# Designing a minibinder for a DUF3019 domain-containing protein

The target is a DUF3019 domain-containing protein from Alteromonadaceae.

Target sequence: MFKINLASALFVVCLASTPSSIAQPLEHTMQATPARCVALHQGQTCYQLVDISWQLNSIGSYCLFISSSTEALTCWQQNSQQQGVYKYDVQSAEDVVFSIKDMKSLQTVMQLRFEIAWVYNQSQQRRSTWRLF

Starting binder sequence: NNHPDSPRGRMLRAASKAYDRAVGQYLLDPSTLDPDLMDRIFDRIVRYTDDPDVREVVAELRVAVRDPGATFDQLVGLFMELHDDLAAVKAAQ

Predicted complex (target, then binder):
Amino acid sequence: MFKINLASALFVVCLASTPSSIAQPLEHTMQATPARCVALHQGQTCYQLVDISWQLNSIGSYCLFISSSTEALTCWQQNSQQQGVYKYDVQSAEDVVFSIKDMKSLQTVMQLRFEIAWVYNQSQQRRSTWRLF
Amino acid sequence: NNHPDSPRGRMLRAASKAYDRAVGQYLLDPSTLDPDLMDRIFDRIVRYTDDPDVREVVAELRVAVRDPGATFDQLVGLFMELHDDLAAVKAAQ
């Protein structure tokens, strides 16, 4: 309602500020579904089938990597904006990093950390009358 | 008796992995608990080990996974007991 004070005097301002909305570049995106794996104990190997999905808005040669391996999980070429998905069965006791690299520049374009979470610390007592410790 | 390279030892480790995966799914989203899946995993576990501690906690779990009154804390406690009992069996190989 009272935002009108600037609106009346600054109709020209609205027109001048529109270049930003015209120049919206598509952002690269990358996500994991689910975003984490949960185990009972700290240090336990956690098993989770994960969909790694992305959208890249640039031309190039790309490969997907996981921090636990030097070998690419998959590689592709794209001539325009393109999306993809890769299914990976995470089996890890530690967080892993998924990354997409541009294979010409060898620069990482996107990355995400896949978290391994635990319900309890290692010192949980068996058959306790307390909450799970 | 459950040598890790034996067929029986391999089957126990596979059942234990299936167990850990199903528990992990429950921990992510408790509404996904599938008692029939859990019973199939429990059947595999008790087929490949006769450890009395494992058998005892499996019996408790078969009841608890079907009990609408079982709480998250109660189920997680039992899941942890079975995990620990399986770890002890595997370490004895």
């Amino acid at each position: 309602m009272f935002k009108i004070n600037l609106a009346s005097a600054l109709f020209v301002v609205c027109l001048a500020s529109t270049p930003s909305s015209i120049a919206q570049p598509l952002e690269h995106t990358m996500q994991a579904t689910p975003a984490r794996c949960v185990a009972l104990h700290q240090g336990q190997t956690c098993y989770q089938l994960v969909d790694i999905s992305w959208q890249l808005n640039s031309i190039g040669s790309y490969c997907l990597f996981i921090s636990s391996s030097t070998e690419a999980l998959t590689c592709w070429q794209q001539n325009s904006q393109q999306q993809g998905v890769y299914k990976y069965d995470v089996q890890s006791a530690e967080d892993v990093v998924f990354s997409i690299k541009d294979m010409k520049s060898l620069q990482t374009v996107m990355q995400l950390r896949f978290e391994i979470a635990w319900v309890y610390n290692q010192s949980q007592q068996r058959r306790s009358t307390w909450r799970l410790f | 008796n459950n040598h890790p390279d034996s067929p029986r030892g391999r089957m126990l480790r596979a059942a234990s992995k299936a167990y850990d995966r199903a528990v992990g799914q429950y921990l992510l989203d408790p509404s996904t608990l599938d008692p029939d899946l859990m019973d199939r995993i429990f059947d595999r576990i008790v087929r490949y080990t006769d450890d009395p501690d494992v058998r005892e906690v499996v019996a408790e779990l078969r009841v608890a996974v079907r009990d609408p009154g079982a709480t998250f804390d109660q189920l997680v406690g039992l899941f942890m007991e079975l995990h620990d009992d399986l770890a002890a069996v595997k370490a004895a190989q």

All structures and binding changes described here are computed predictions, not measurements.

## Trial 1

What does Ser31Asp, in a binder loop, do to binding?

Result: Predicted binding is about the same, so the starting design remains the baseline. Neither serine nor aspartate makes lasting contact with the target here. The binder shifts, and its Asp53, Glu56 and Asp85 form polar contacts with target Arg127, but these bring no net gain.

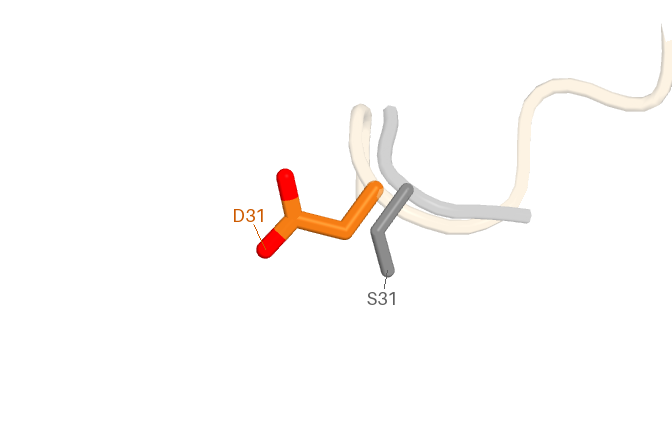
Ser31Asp, with the old side chain in gray and the new in orange; target residues, blue in these close-ups, are too distant to appear. Dashes in these pictures mark polar contacts in a single prediction; the description keeps to bonds found in a majority of the models.

## Trial 2

How does the binder fare with His83Phe in helix 4?

Result: It is expected to bind about as well as the baseline, and the change is dropped. Histidine rests against target Leu40, His41 and Gln44, and phenylalanine keeps the Leu40 and Gln44 contacts. Either ring seems able to fill this spot.

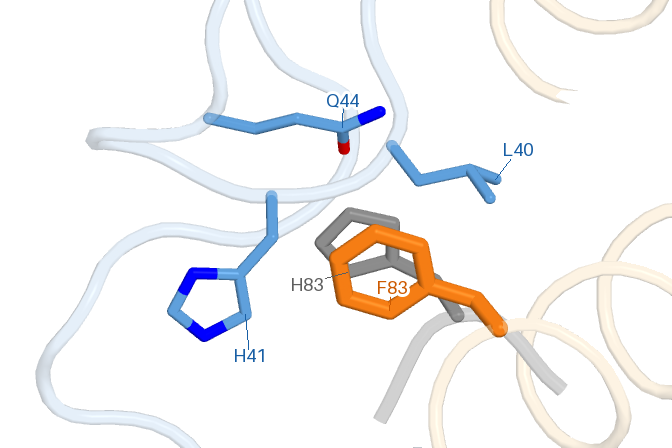
His83Phe beside target Leu40, His41 and Gln44.

## Trial 3

What follows from combining Val76Trp and Asp84Glu in helix 4?

Result: Predicted binding is essentially unchanged, and the baseline stays. Valine touches target Tyr120, while the larger tryptophan also reaches Leu40 and Val119. Glutamate gives up aspartate's hydrogen bond to target His41 and only grazes Arg127. As the binder shifts, its His83 bonds to His41 and its Phe72 meets target Val119. Gains and losses may cancel, or each may be small.

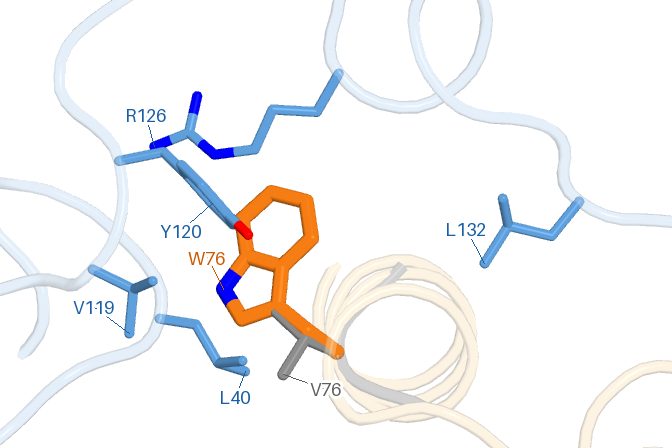
Val76Trp with target Leu40, Val119, Tyr120, Arg126 and Leu132.

## Trial 4

Asp85Asn removes a negative charge from helix 4. What is the effect?

Result: No real change in binding is predicted, so the aspartate stays. Neither side chain holds a stable contact with the target, which suggests that this charge contributes little.

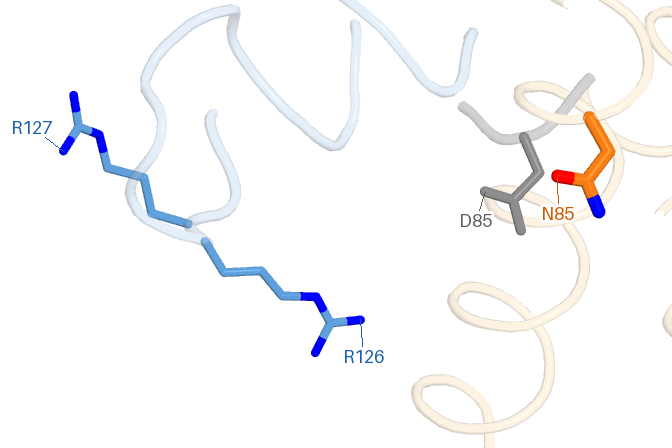
Asp85Asn with target Arg126 and Arg127.

## Trial 5

What happens when helix 4 receives Met80Ile and Asp85Leu?

Result: The design is predicted to bind more tightly and becomes the baseline, carrying both changes. Methionine lies against target Leu40, His41 and Tyr120, whereas isoleucine touches only Leu40. Position 85 has no persistent target contact before or after. The contacts do not explain the gain, and neither change can be credited alone.

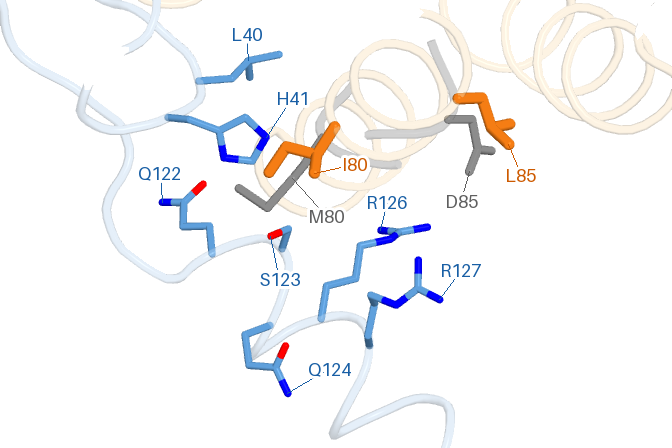
Met80Ile and Asp85Leu with nearby target residues, including Leu40, His41, Arg126 and Arg127.

## Trial 6

How do Val23Phe and Gly24Leu, neighbors in helix 1, affect the complex?

Result: This variant is expected to be a much weaker binder and is discarded. In the baseline, Val23 sits against target Leu40, and Gly24 just brushes target Val38. The variant cannot be placed reliably on the target, so its contacts are unknown. Two larger side chains may crowd a close-fitting surface, though either could be responsible.

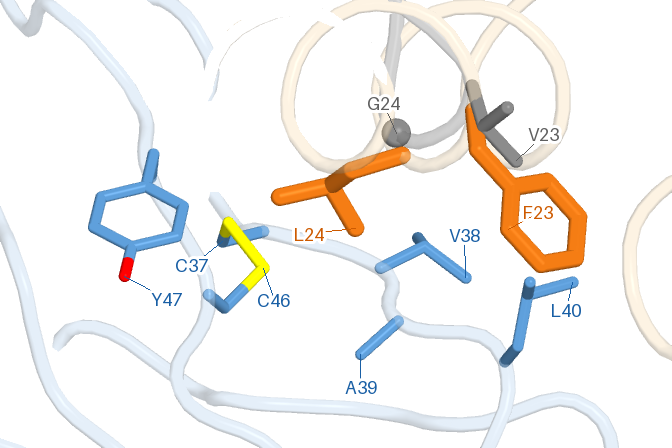
Val23Phe and Gly24Leu, with the variant overlaid on the baseline's pose, near target Val38, Leu40, Cys46 and Tyr47.

## Trial 7

What comes of pairing Lys17Asp in helix 1 with Phe72Trp in helix 4?

Result: The pair is predicted to bind more weakly, so neither change is kept. Lysine lies along target Tyr47 and hydrogen-bonds to Gln91. Aspartate touches and bonds to Tyr47 but loses Gln91. Tryptophan reaches target Val119, where phenylalanine had no regular contact. The lost bond or the reversed charge could be the cost, but the tryptophan cannot be ruled out.

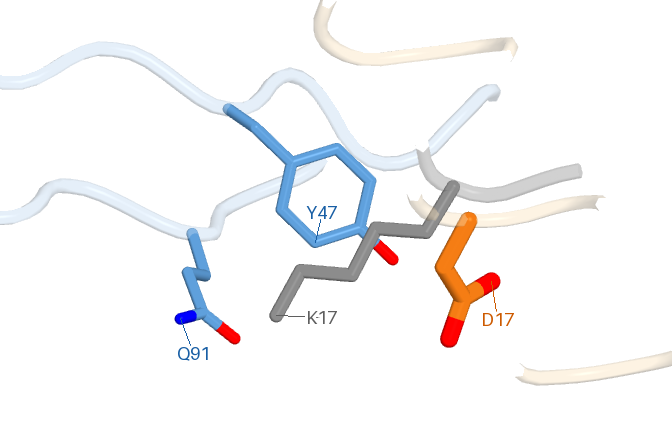
Lys17Asp with target Tyr47 and Gln91.

## Trial 8

Where do Phe79Leu and Asp84Gln, both in helix 4, leave the design?

Result: A weaker binder is expected, and the baseline holds. Phenylalanine presses against target Leu40, which the smaller leucine hardly reaches. Aspartate hydrogen-bonds to target His41, which glutamine only skims. The binder moves, and its Asp20 gains a bond to target Gln44. Loosening the hold on two adjacent target residues plausibly outweighs that gain.

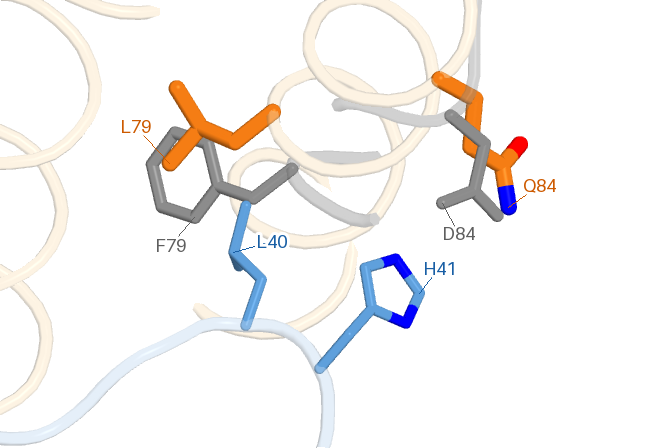
Phe79Leu and Asp84Gln with target Leu40 and His41.

## Trial 9

What does Gly24Asn do in helix 1?

Result: The variant is predicted to bind more tightly, and it becomes the new baseline. Glycine, lacking a side chain, makes only glancing contact with target Val38. With a shift in the pose, asparagine nestles against target Cys37 and Cys46 and hydrogen-bonds to the backbone of Val38 and Tyr47.

All of these target residues lie in strands. A compact amide can both donate and accept hydrogen bonds, which probably suits the backbone groups available here. Because the change is made alone, the gain can be assigned to it.

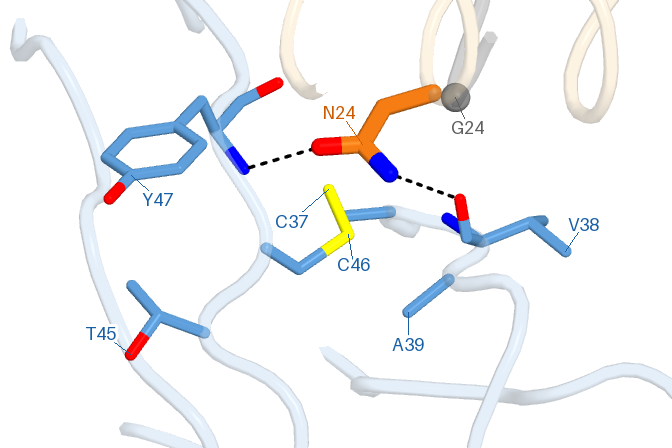
Gly24Asn among target Cys37, Val38, Ala39, Thr45, Cys46 and Tyr47.

## Trial 10

How does binding respond to Asp20Lys and Val23Ile in helix 1?

Result: The design is expected to be a weaker binder and is set aside. Position 20 still touches target Tyr47, and position 23 still touches Leu40, but the pose moves. Binder Leu28 loses target Arg36, and binder Phe79 loses Leu40. Binder Val76 and Ile80 gain target Tyr120, while His83 trades packing against target Gln44 for a hydrogen bond to it. The added charge or bulk may unsettle the overall fit.

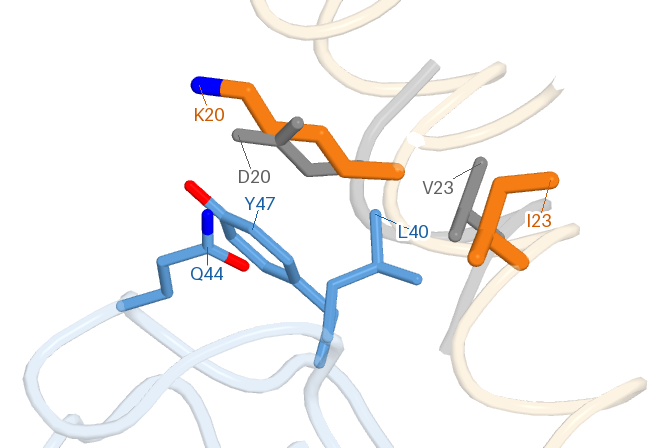
Asp20Lys and Val23Ile with target Leu40, Gln44 and Tyr47.

## Trial 11

What is the effect of Asp73Pro in helix 4?

Result: Predicted binding stays about level, and the change is not adopted. Aspartate has no consistent target contact, and proline merely grazes target Trp130. This position seems too peripheral to matter much.

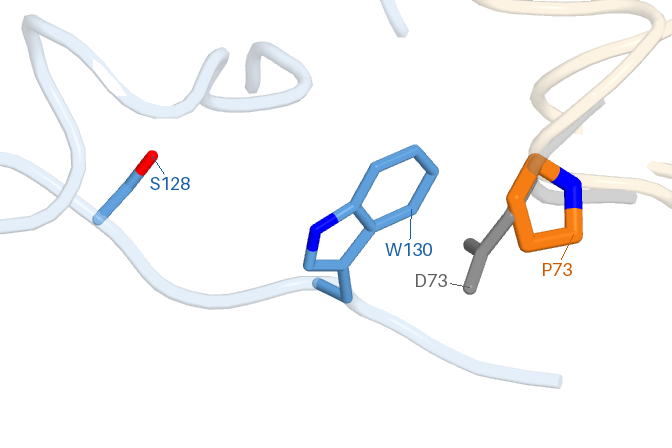
Asp73Pro near target Ser128 and Trp130.

## Trial 12

What happens with Asn24Ile in helix 1 and Ile80Val in helix 4?

Result: The variant is predicted to bind more weakly, leaving the baseline in place. Isoleucine at 24 contacts target Val38, Cys46 and Tyr47, but its side chain cannot make asparagine's hydrogen bonds to the backbone. Ile80 touches target Leu40 and His41 in the current baseline, and valine adds Tyr120 and Arg126.

The binder also shifts: its Val76 gains target Tyr120, while its Leu28 and Phe79 lose target Arg36 and Leu40, respectively. The missing hydrogen bonds are a likely cause, although the two changes are not separated.

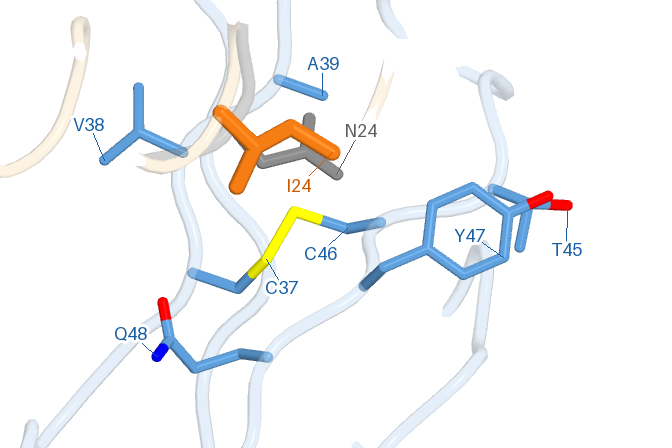
Asn24Ile with surrounding target residues, including Cys37, Val38, Cys46 and Tyr47.

## Trial 13

How does the design fare with Leu27Ile in helix 1 and Gly77Ser in helix 4?

Result: It is expected to be a weaker binder, and both changes are dropped. Leucine fits against target Val38, Ala39, Leu40 and Val119, while isoleucine misses Ala39. Position 77 has no stable target contact with either residue. Binder Gln25 gains a hydrogen bond to target Gln48, but binder Leu28 loses target Arg36. Leucine's branching may suit this hydrophobic patch better, though serine could also play a part.

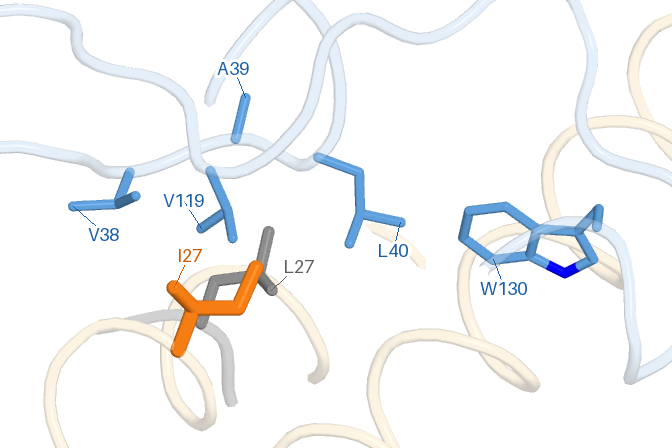
Leu27Ile with target Val38, Ala39, Leu40, Val119 and Trp130.

## Trial 14

What does Asn24Tyr do to the interface at helix 1?

Result: The variant is predicted to bind far more weakly, so asparagine stays. Tyrosine touches target Cys37, Ala39, Gln44, Cys46 and Tyr47, and hydrogen-bonds to Gln44 and the backbone of Thr45. However, the bonds to the Val38 and Tyr47 backbone disappear.

The pose moves as well, parting binder Lys17 from target Gln91, binder Asp20 from target Tyr47, and binder Phe79 from target Leu40. The large ring probably makes its own contacts at the expense of the surrounding fit.

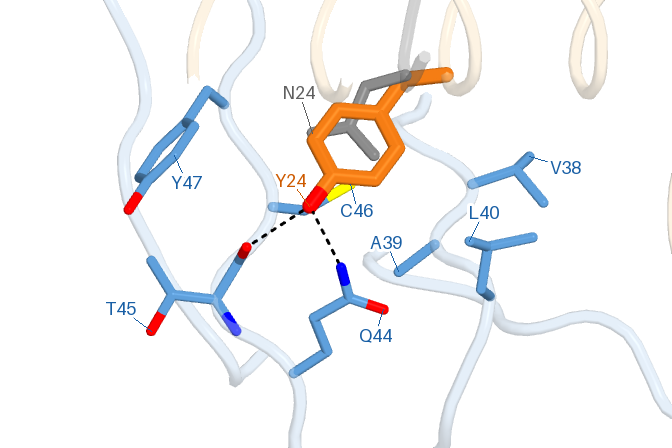
Asn24Tyr with nearby target residues, including Val38, Gln44, Thr45 and Tyr47.

## Trial 15

What follows from Arg21Asn in helix 1 together with Phe79Leu in helix 4?

Result: A weaker binder is expected, and the baseline is retained. Asparagine keeps arginine's contact with target Tyr47 but, being uncharged, loses the salt bridge to Asp89. Leucine at 79 still touches target Leu40 this time. Binder Lys17 loses its bond to target Gln91, while binder Gln25 gains one to target Gln48. The lost polar links may explain the decline, but Phe79Leu was also part of the weaker pair in trial 8.

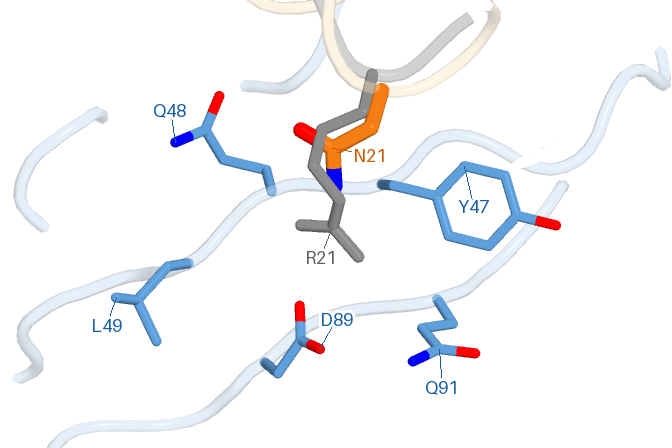
Arg21Asn with target Tyr47, Gln48, Leu49, Asp89 and Gln91.

## Trial 16

How does Ile80Pro, within helix 4, affect binding?

Result: Predicted binding is about the same, so isoleucine remains. Proline keeps the contact with target Leu40 but not His41. As the pose adjusts, binder Val76 touches target Tyr120 and forms a backbone hydrogen bond with it. Binder His83 loses target Leu40, and binder Asp84 loses its bond to target His41. Proline often strains a helix, but the new contacts may offset any cost.

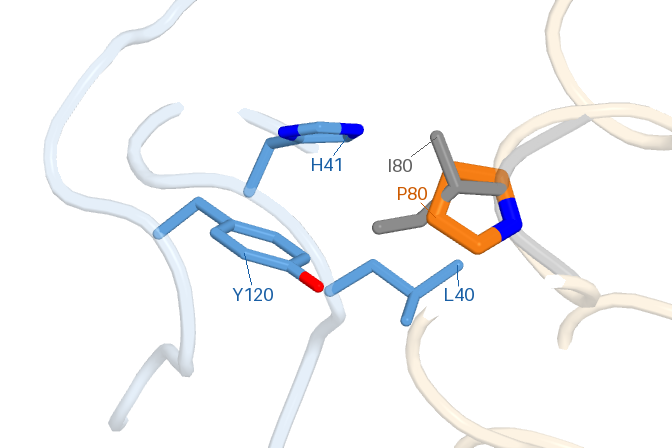
Ile80Pro, with the baseline binder overlaid on the new pose, near target Leu40, His41 and Tyr120.

## The best design and what the target wants

The best design comes from trial 9 and carries Gly24Asn, Met80Ile and Asp85Leu. It is predicted to bind much more tightly than the starting design, with a confidently modelled interface.

Final binder sequence: NNHPDSPRGRMLRAASKAYDRAVNQYLLDPSTLDPDLMDRIFDRIVRYTDDPDVREVVAELRVAVRDPGATFDQLVGLFIELHDLLAAVKAAQ

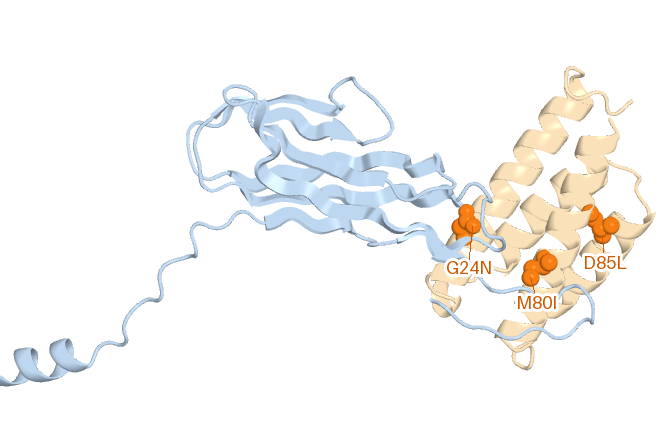
The final complex, with the target in pale blue, the binder in pale orange and the side chains that differ from the start as orange spheres.

The predictions most clearly favor a compact, polar side chain at binder position 24, where asparagine bonds to the backbone of target Val38 and Tyr47. Elsewhere in helix 1, they favor keeping Lys17 and Arg21, whose long, basic side chains reach target Gln91 and Asp89 and join binder Asp20 against target Tyr47. Binder Val23 and Leu27 supply aliphatic packing around target Leu40, and binder Leu28 covers target Pro34 and Arg36. Support for keeping these residues comes from contacts and paired changes, so it is less certain.

In helix 4, the predictions favor nonpolar packing against target Leu40 from Phe79 and Ile80, with either histidine or phenylalanine at 83. Ile80 and Leu85 help as a pair, although proline does about as well at 80. Binder Asp84 bonds to target His41, but that bond can be lost without a net penalty.

The predictions argue against bulk at binder positions 23 and 24, and against pairs that reverse or remove the charges at 17, 20 or 21, or shrink Phe79. Extra contacts at the margins offer little, and new contacts that displace the central fit tend to accompany weaker predicted binding.